The target is the bacterial gliding motility lipoprotein GldH.

Target sequence: MLKSFIQLIILSLFTSSCEDPKLFMEYRNFADRWSVNDKAVFNINSISKQEVNLFIYVRNDYRYPFSNLFLIASLKEGNNLVARDTLEYAMSDEKGAWLGSGFLELKESKLLWKESFLVKGEKPITAEIEHAVRFNGNENGIDALEGIVGVGLAIEAIRNQNE

Starting binder sequence: NSEAKKITEEEYQEVEKIFQDILSRYENGEDPEYILLIFYRFLKNLIAVYGPDNEKLHQLLEYFIEKVEKGEMTPEILKEIIDKVLEVLKNQ

Folding the sequences together gives this model.
């Protein structure tokens, strides 16, 4: 019994250490709604030349009624646009359960944006994230989106580079 | 395996609060198509977590969908559905 408990603790420690080190992590909260004109802006300084993984964190509550989330995410190095991606993420599984971690009130998802992206390390990086969610089919998008309570950007060193 | 999570008292109270918010917004005439979509998604999530094999919950979801599609949904019908969902969750 005690031996099995110790083995469970050791296994938990290994699973907790599977994440790559974070070089950057910031989060932007929205007060009530996320306006289509309200880009979440992240200013990243002082990452040396290396390949990294970029993740977008999303927190949602029950007011978010869609199974998917559409984002537009961009990167600039100095004043130069390096990427502008239209992203689609599943927020619930096929049975309707939300995929994020947490309780009914608030779910958090860690979503891959870019894998093995080369940071050149020569200029500051700016990331911008905006929503592109639509309602009523092919009509206009939602100007002020409910249920996304915040977004975050994480930049992680690739484990094999920085062990 | 499709075993349902047993709802705790704290979770049940939170579900009640969420249902009351949705019903209140619908009663107040907030964008009814959008509010009913919030209810639809929330009910699907409840079913997926607490009663994926519960026939009564699925029948309530189908009843809700039918009333919305026929343009027959009212605050009274929505409250009826909510009350029945809560009863099923409490008695599991």
């Amino acid at each position: 019994m005690l031996k099995s408990f110790i083995q469970l603790i050791i296994l938990s420690l290994f699973t907790s250490s599977c994440e790559d080190p974070k070089l950057f992590m910031e989060y932007r909260n929205f007060a009530d709604r996320w306006s289509v004109n309200d880009k979440a802006v992240f200013n990243i300084n002082s990452i040396s030349k290396q390949e990294v993984n970029l993740f977008i964190y999303v927190r949602n509550d029950y007011r978010y009624p869609f199974s998917n989330l559409f984002l537009i995410a961009s990167l600039k190095e100095g004043n130069n646009l390096v990427a502008r991606d239209t992203l689609e993420y599943a927020m619930s599984d096929e049975k309707g359960a939300w995929l994020g971690s947490g309780f009914l009130e608030l779910k958090e998802s860690k979503l891959l944006w870019k894998e093995s992206f080369l940071v050149k390390g020569e200029k500051p990086i700016t990331a911008e994230i905006e929503h592109a969610v639509r309602f009523n089919g092919n009509e206009n998008g939602i100007d002020a989106l409910e249920g996304i309570v915040g977004v975050g950007l994480a930049i992680e060193a690739i484990r094999n580079q920085n062990e | 395996n499709s075993e349902a999570k047993k709802i705790t008292e704290e979770e049940y109270q939170e579900v009640e609060k969420i249902f009351q918010d949705i019903l209140s917004r619908y009663e107040n005439g907030e964008d009814p198509e959008y509010i009913l979509l919030i209810f639809y998604r929330f009910l699907k999530n409840l079913i997926a977590v607490y009663g994926p094999d519960n026939e009564k919950l699925h029948q309530l979801l189908e009843y809700f969908i039918e009333k919305v599609e026929k343009g027959e949904m009212t605050p009274e019908i929505l409250k009826e559905i909510i009350d029945k969902v809560l009863e099923v969750l409490k008695n599991q």

Every structure and binding outcome here is predicted by computation rather than measured.

For E33K/V49L, the model expects binding to hold about level. On the binder's second helix, Lys33 reaches target Phe135, where glutamate had no steady contact, and residue 49 trades a glancing touch on target Ala97 for one on Leu104. These contacts appear peripheral, and the starting binder remains the baseline.

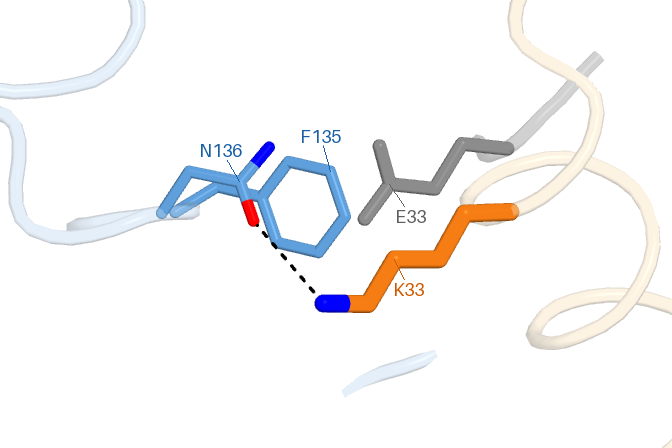
E33K near target Phe135 and Asn136, with the old side chain gray, the new one orange and target residues blue. Throughout, dashed lines are the polar contacts of just the one model drawn; some don't hold up in repeat predictions, and the text doesn't count them.

Following Y34L/R41F/K90R, the binder is predicted to bind far more weakly. Its Tyr34 rests against target Pro65, Phe66 and Glu146, a patch that leucine only grazes. Phe41 meets Pro65 and Phe66 but cannot make arginine's hydrogen bonds to target Ser92 and the Pro65 backbone. Binder residue 90 lies outside the interface, so the other two mutations are the likelier causes.

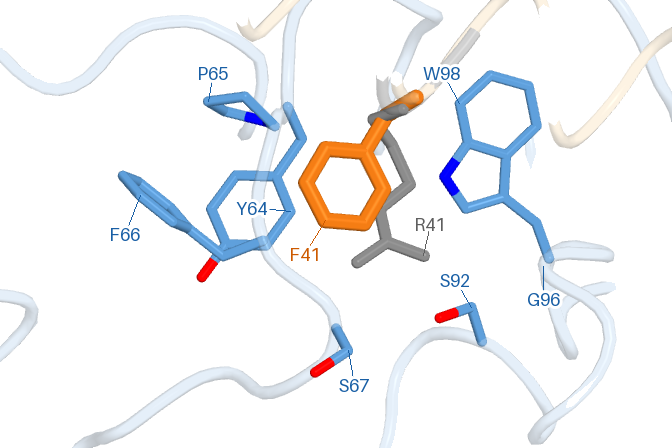
R41F beside target Pro65, Phe66, Ser67 and Ser92.

Swap in S2Y/L37W and modelled binding becomes much weaker. The binder's Ser2, in a loop, only brushes target Lys95, whereas its Leu37 fits against target Pro65, Phe66 and Phe135. The design has no reliable placement on GldH, perhaps because an indole ring is too broad for that patch.

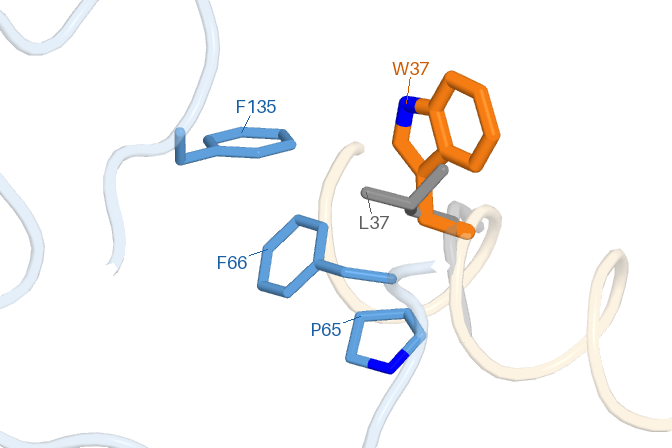
L37W with target Pro65, Phe66 and Phe135.

The E33F/L37W/I38W design is predicted to bind far worse. Besides repeating Trp37 and adding a ring at noncontacting position 33, it enlarges binder Ile38, which lies against target Tyr62, Arg63 and Pro65. No dependable complex emerges. Crowding around Pro65 is plausible, although no single mutation can be blamed.

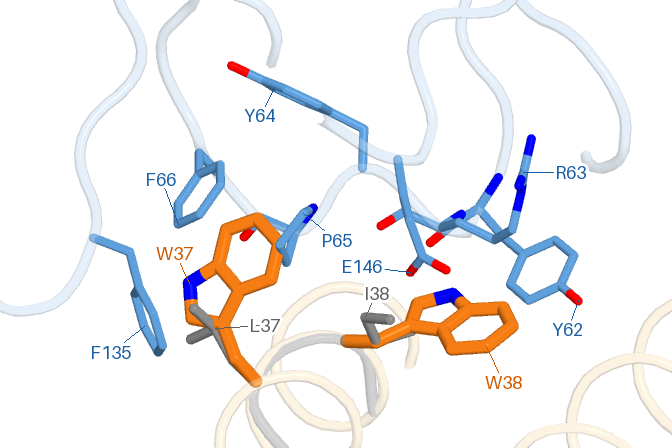
L37W/I38W laid onto the baseline pose, near target Tyr62, Arg63, Pro65 and Phe135.

For E14N/R41W/N45W, the model expects binding to fall sharply. Replacing Glu14 on the binder's first helix removes a like charge near target Glu105. However, the tryptophans replace Arg41 and Asn45, which hydrogen-bond to the target backbone at Pro65 and Trp98, respectively. The new geometry is uncertain, but lost bonds and added bulk probably outweigh any electrostatic relief.

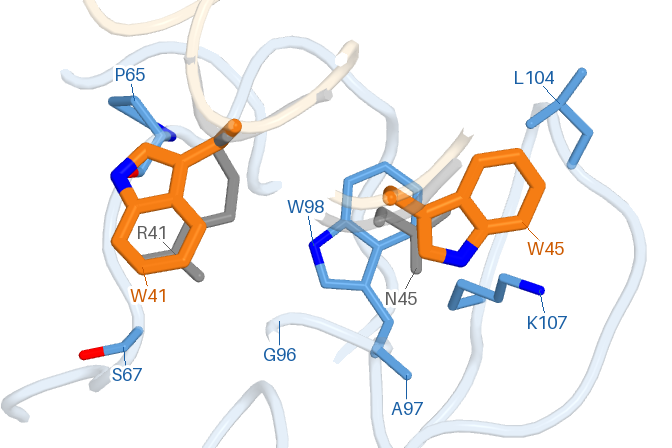
R41W/N45W beside target Pro65, Ser67 and Trp98.

Following D21N/R25F/L37M/F42M, predicted binding is far weaker, with no trustworthy bound arrangement. In the baseline, binder Asp21 hydrogen-bonds to target Tyr62, and binder Arg25 forms a salt bridge with target Glu146. Both charges disappear, while flexible methionines replace Leu37 and the Phe42 ring that meets target Tyr62 and Trp98. Either the polar losses or looser packing could be responsible.

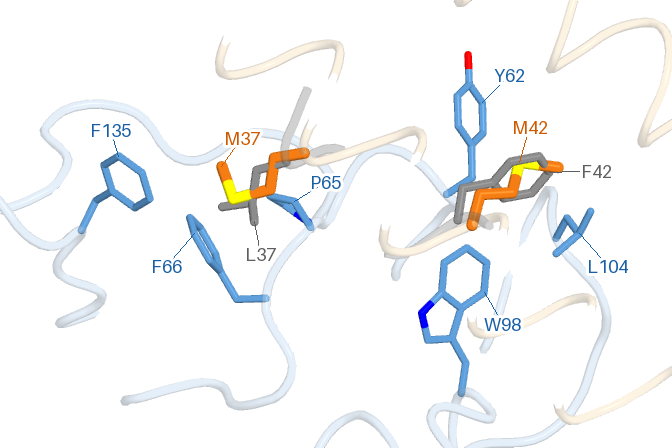
L37M/F42M among target Tyr62, Pro65, Phe66 and Trp98.

Swap in E11L/E33D/L37R/F42Y and the result is a stronger predicted binder. Arg37 keeps leucine's contacts with target Pro65 and Phe135, gives up Phe66, and adds a hydrogen bond to the Pro65 backbone. Arginine may suit this site because its aliphatic stem packs while its tip donates hydrogen bonds.

Binder residue 11 shifts from target Phe103 to Leu104, and Asp33 reaches target Phe135. Tyr42 retains target Tyr62 but exchanges Trp98 for Glu105. Meanwhile, the binder's Arg41 bonds to the target's Gly96 backbone, and its Glu14 leaves the like-charged Glu105. The credit cannot be divided, and all four mutations enter the baseline.

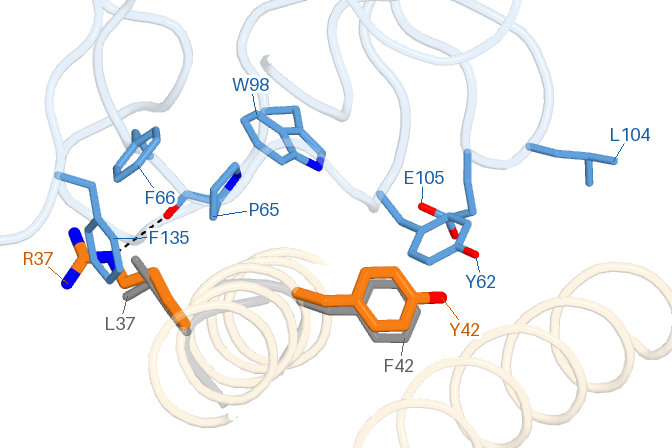
L37R/F42Y with target Tyr62, Pro65, Glu105 and Phe135.

As for I18Y/R37L/N45W/A48Y, it is expected to bind far worse than this new baseline. It removes the side chains that bond to the target backbone at Pro65 and Trp98. It also puts large rings where binder Ile18 meets target Tyr62 and Glu105, and where binder Ala48 meets target Lys95 and Ala97. The model cannot place it reliably, so crowding remains an inference.

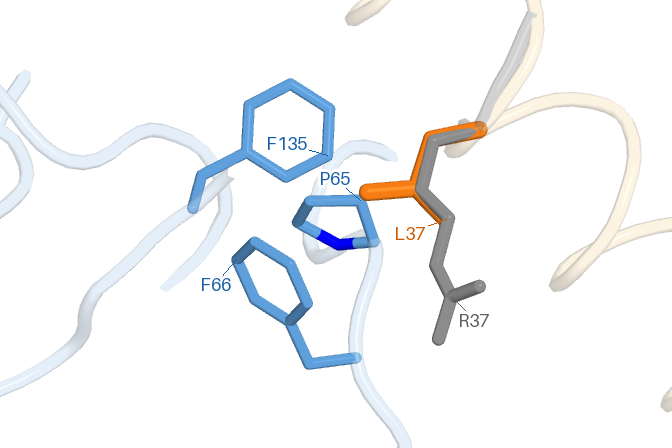
R37L laid onto the baseline pose, beside target Pro65, Phe66 and Phe135.

For R37M/R41A, the model expects binding to rise. Met37 loses the backbone hydrogen bond but covers target Pro65, Phe66 and Phe135. Ala41 keeps only Pro65, surrendering arginine's contacts with target Phe66, Gly96 and Trp98, while binder Tyr42 gains Trp98. A gain despite lost hydrogen bonds is not readily explained by the contacts, though a small residue at 41 might let the helix settle or avoid burying a charge. Both mutations are carried forward.

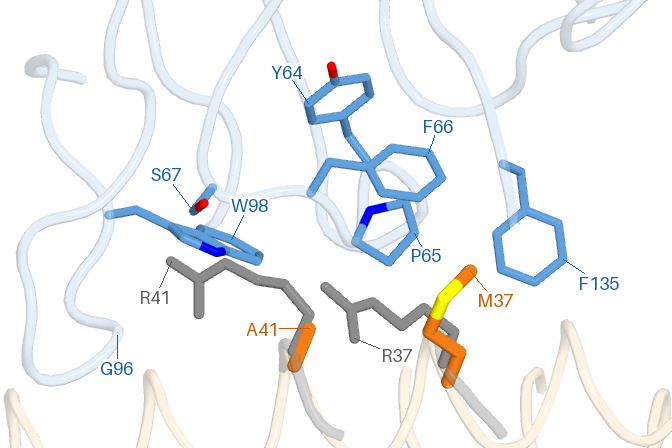
R37M/R41A near target Pro65, Phe66, Trp98 and Phe135.

Following M37L/A41V, the binder is predicted to bind far more weakly and has no well-defined position on the target. Both original side chains touch target Pro65. Because the starting binder accommodates Leu37, suspicion falls on Val41, whose branched side chain needs more room than alanine and is less favorable in a helix.

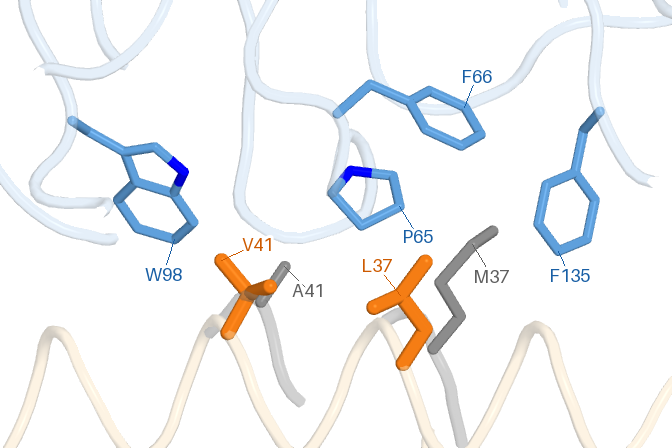
M37L/A41V with target Pro65, Phe66, Trp98 and Phe135.

Swap in D21N/Y42R/L46I and computed binding drops steeply. Binder Tyr42 lies against target Tyr62, Trp98 and Glu105, a partly aromatic surface that arginine may fit poorly. Asn21 could also weaken aspartate's hydrogen bond to Tyr62, while binder Leu46 only skims Glu105. Without a credible complex, these effects cannot be separated.

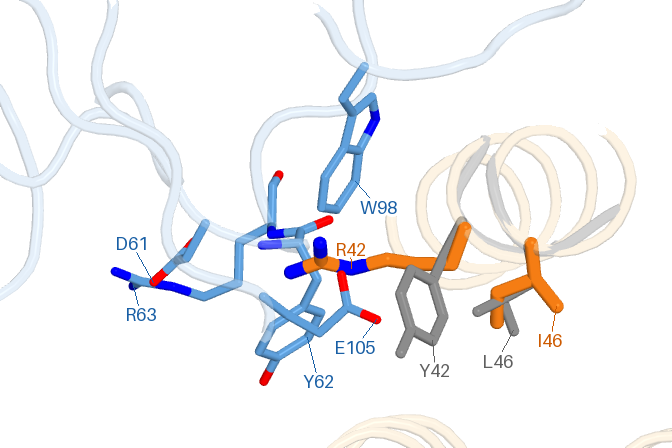
Y42R/L46I laid onto the baseline pose, near target Tyr62, Trp98 and Glu105.

The E10P/A41V/Y50M design is predicted to bind far worse, and its placement is unresolved. Valine again replaces the alanine facing target Pro65, which adds to the case against it. Yet proline could also distort the binder's first helix, where Glu10 touches target Leu104. Binder Tyr50 has no steady contact to lose.

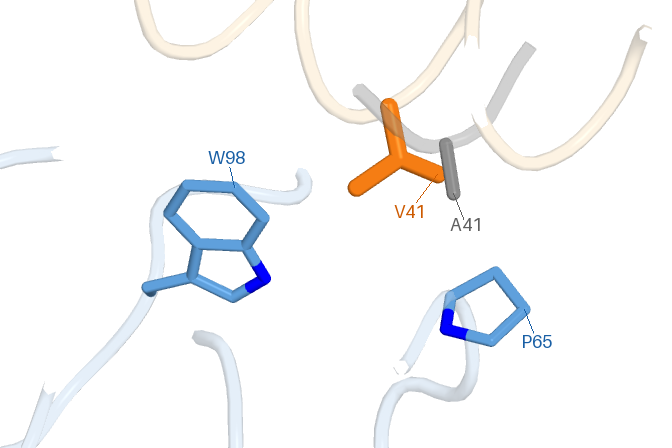
A41V beside target Pro65 and Trp98.

For L11V/M37R/Y42F, the model expects binding to strengthen. Without its hydroxyl, binder residue 42 keeps target Trp98 and trades Tyr62 and Glu105 for Leu104, plausibly a better nonpolar match. Val11 only grazes Leu104, and Arg37 contacts target Pro65 without its earlier hydrogen bond, so neither offers an obvious explanation. Binder Tyr34 also regains target Glu146. This design becomes the baseline.

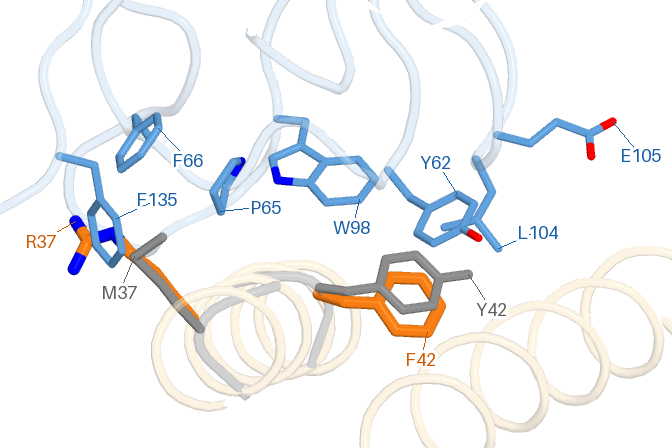
M37R/Y42F among target Pro65, Trp98, Leu104 and Phe135.

Following E14Y/A41L/F42L, predicted binding is much weaker, and no convincing complex forms. Tyr14 removes the like charge near target Glu105, but Leu41 adds bulk against target Pro65, and Leu42 takes away the ring that meets target Trp98 and Leu104. The second helix probably loses its fit, though all three mutations may contribute.

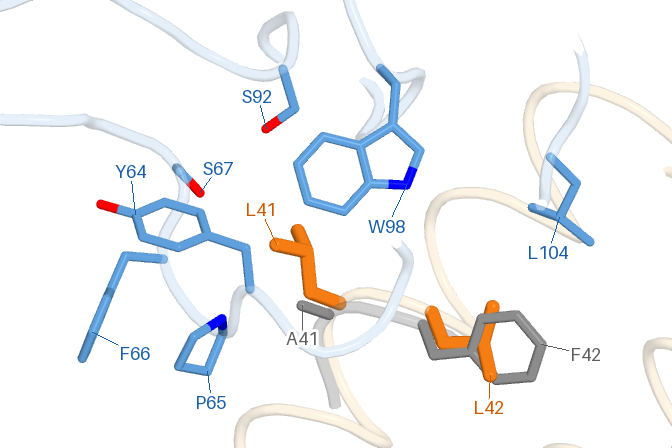
A41L/F42L with target Pro65, Trp98 and Leu104.

Swap in V11S/D21S/Y34Q and the binder ends up far weaker in the model. Ser21 preserves the hydrogen bond to target Tyr62, and Ser11 loses only a faint touch on target Leu104. Gln34 bonds to target Glu146 but gives up tyrosine's hydrogen bond to the target's Arg63 backbone and its packing against Pro65, Phe66 and Phe135. Losing that ring is the likeliest cause.

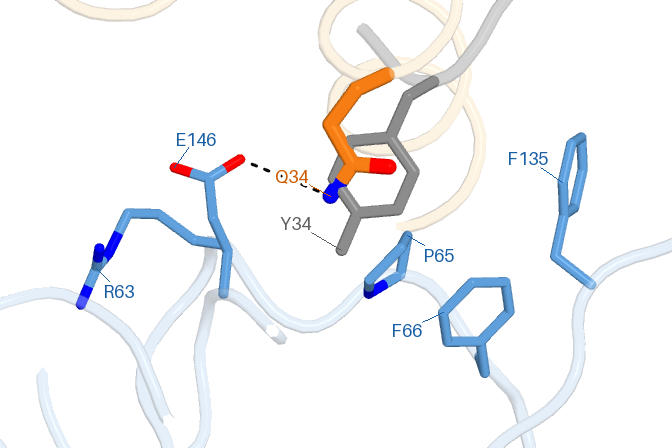
Y34Q beside target Arg63, Pro65, Phe66, Phe135 and Glu146.

The best design overall is the one produced by L11V/M37R/Y42F. It differs from the start by E11V/E33D/L37R/R41A and is predicted to bind far better, with a confidently modelled interface.

Final binder sequence: NSEAKKITEEVYQEVEKIFQDILSRYENGEDPDYILRIFYAFLKNLIAVYGPDNEKLHQLLEYFIEKVEKGEMTPEILKEIIDKVLEVLKNQ

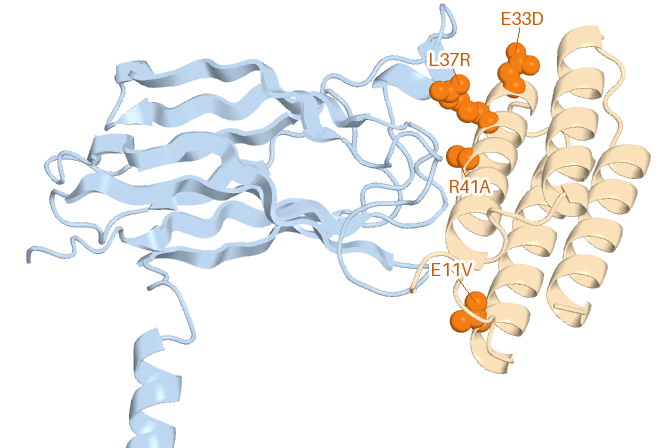
The final complex, with the target pale blue, the binder pale orange and side chains that differ from the start shown as orange spheres.

The predictions favor a binder whose second helix fits closely around target Pro65, with tyrosine at 34, isoleucine at 38, a flexible arginine or methionine at 37, and a small alanine at 41. Farther along, they favor an aromatic ring at 42 against target Trp98, asparagine at 45 to bond with that residue's backbone, and alanine at 48. On the first helix, Ile18, Asp21 and Ile22 engage target Tyr62, while Arg25 pairs with target Glu146.

Because the mutations come in groups, each preference is an inference. With that caveat, the predictions argue against tryptophan at binder positions 37, 38 or 45, hydrophobic residues larger than alanine at 41, and loss of the ring at 34 or 42.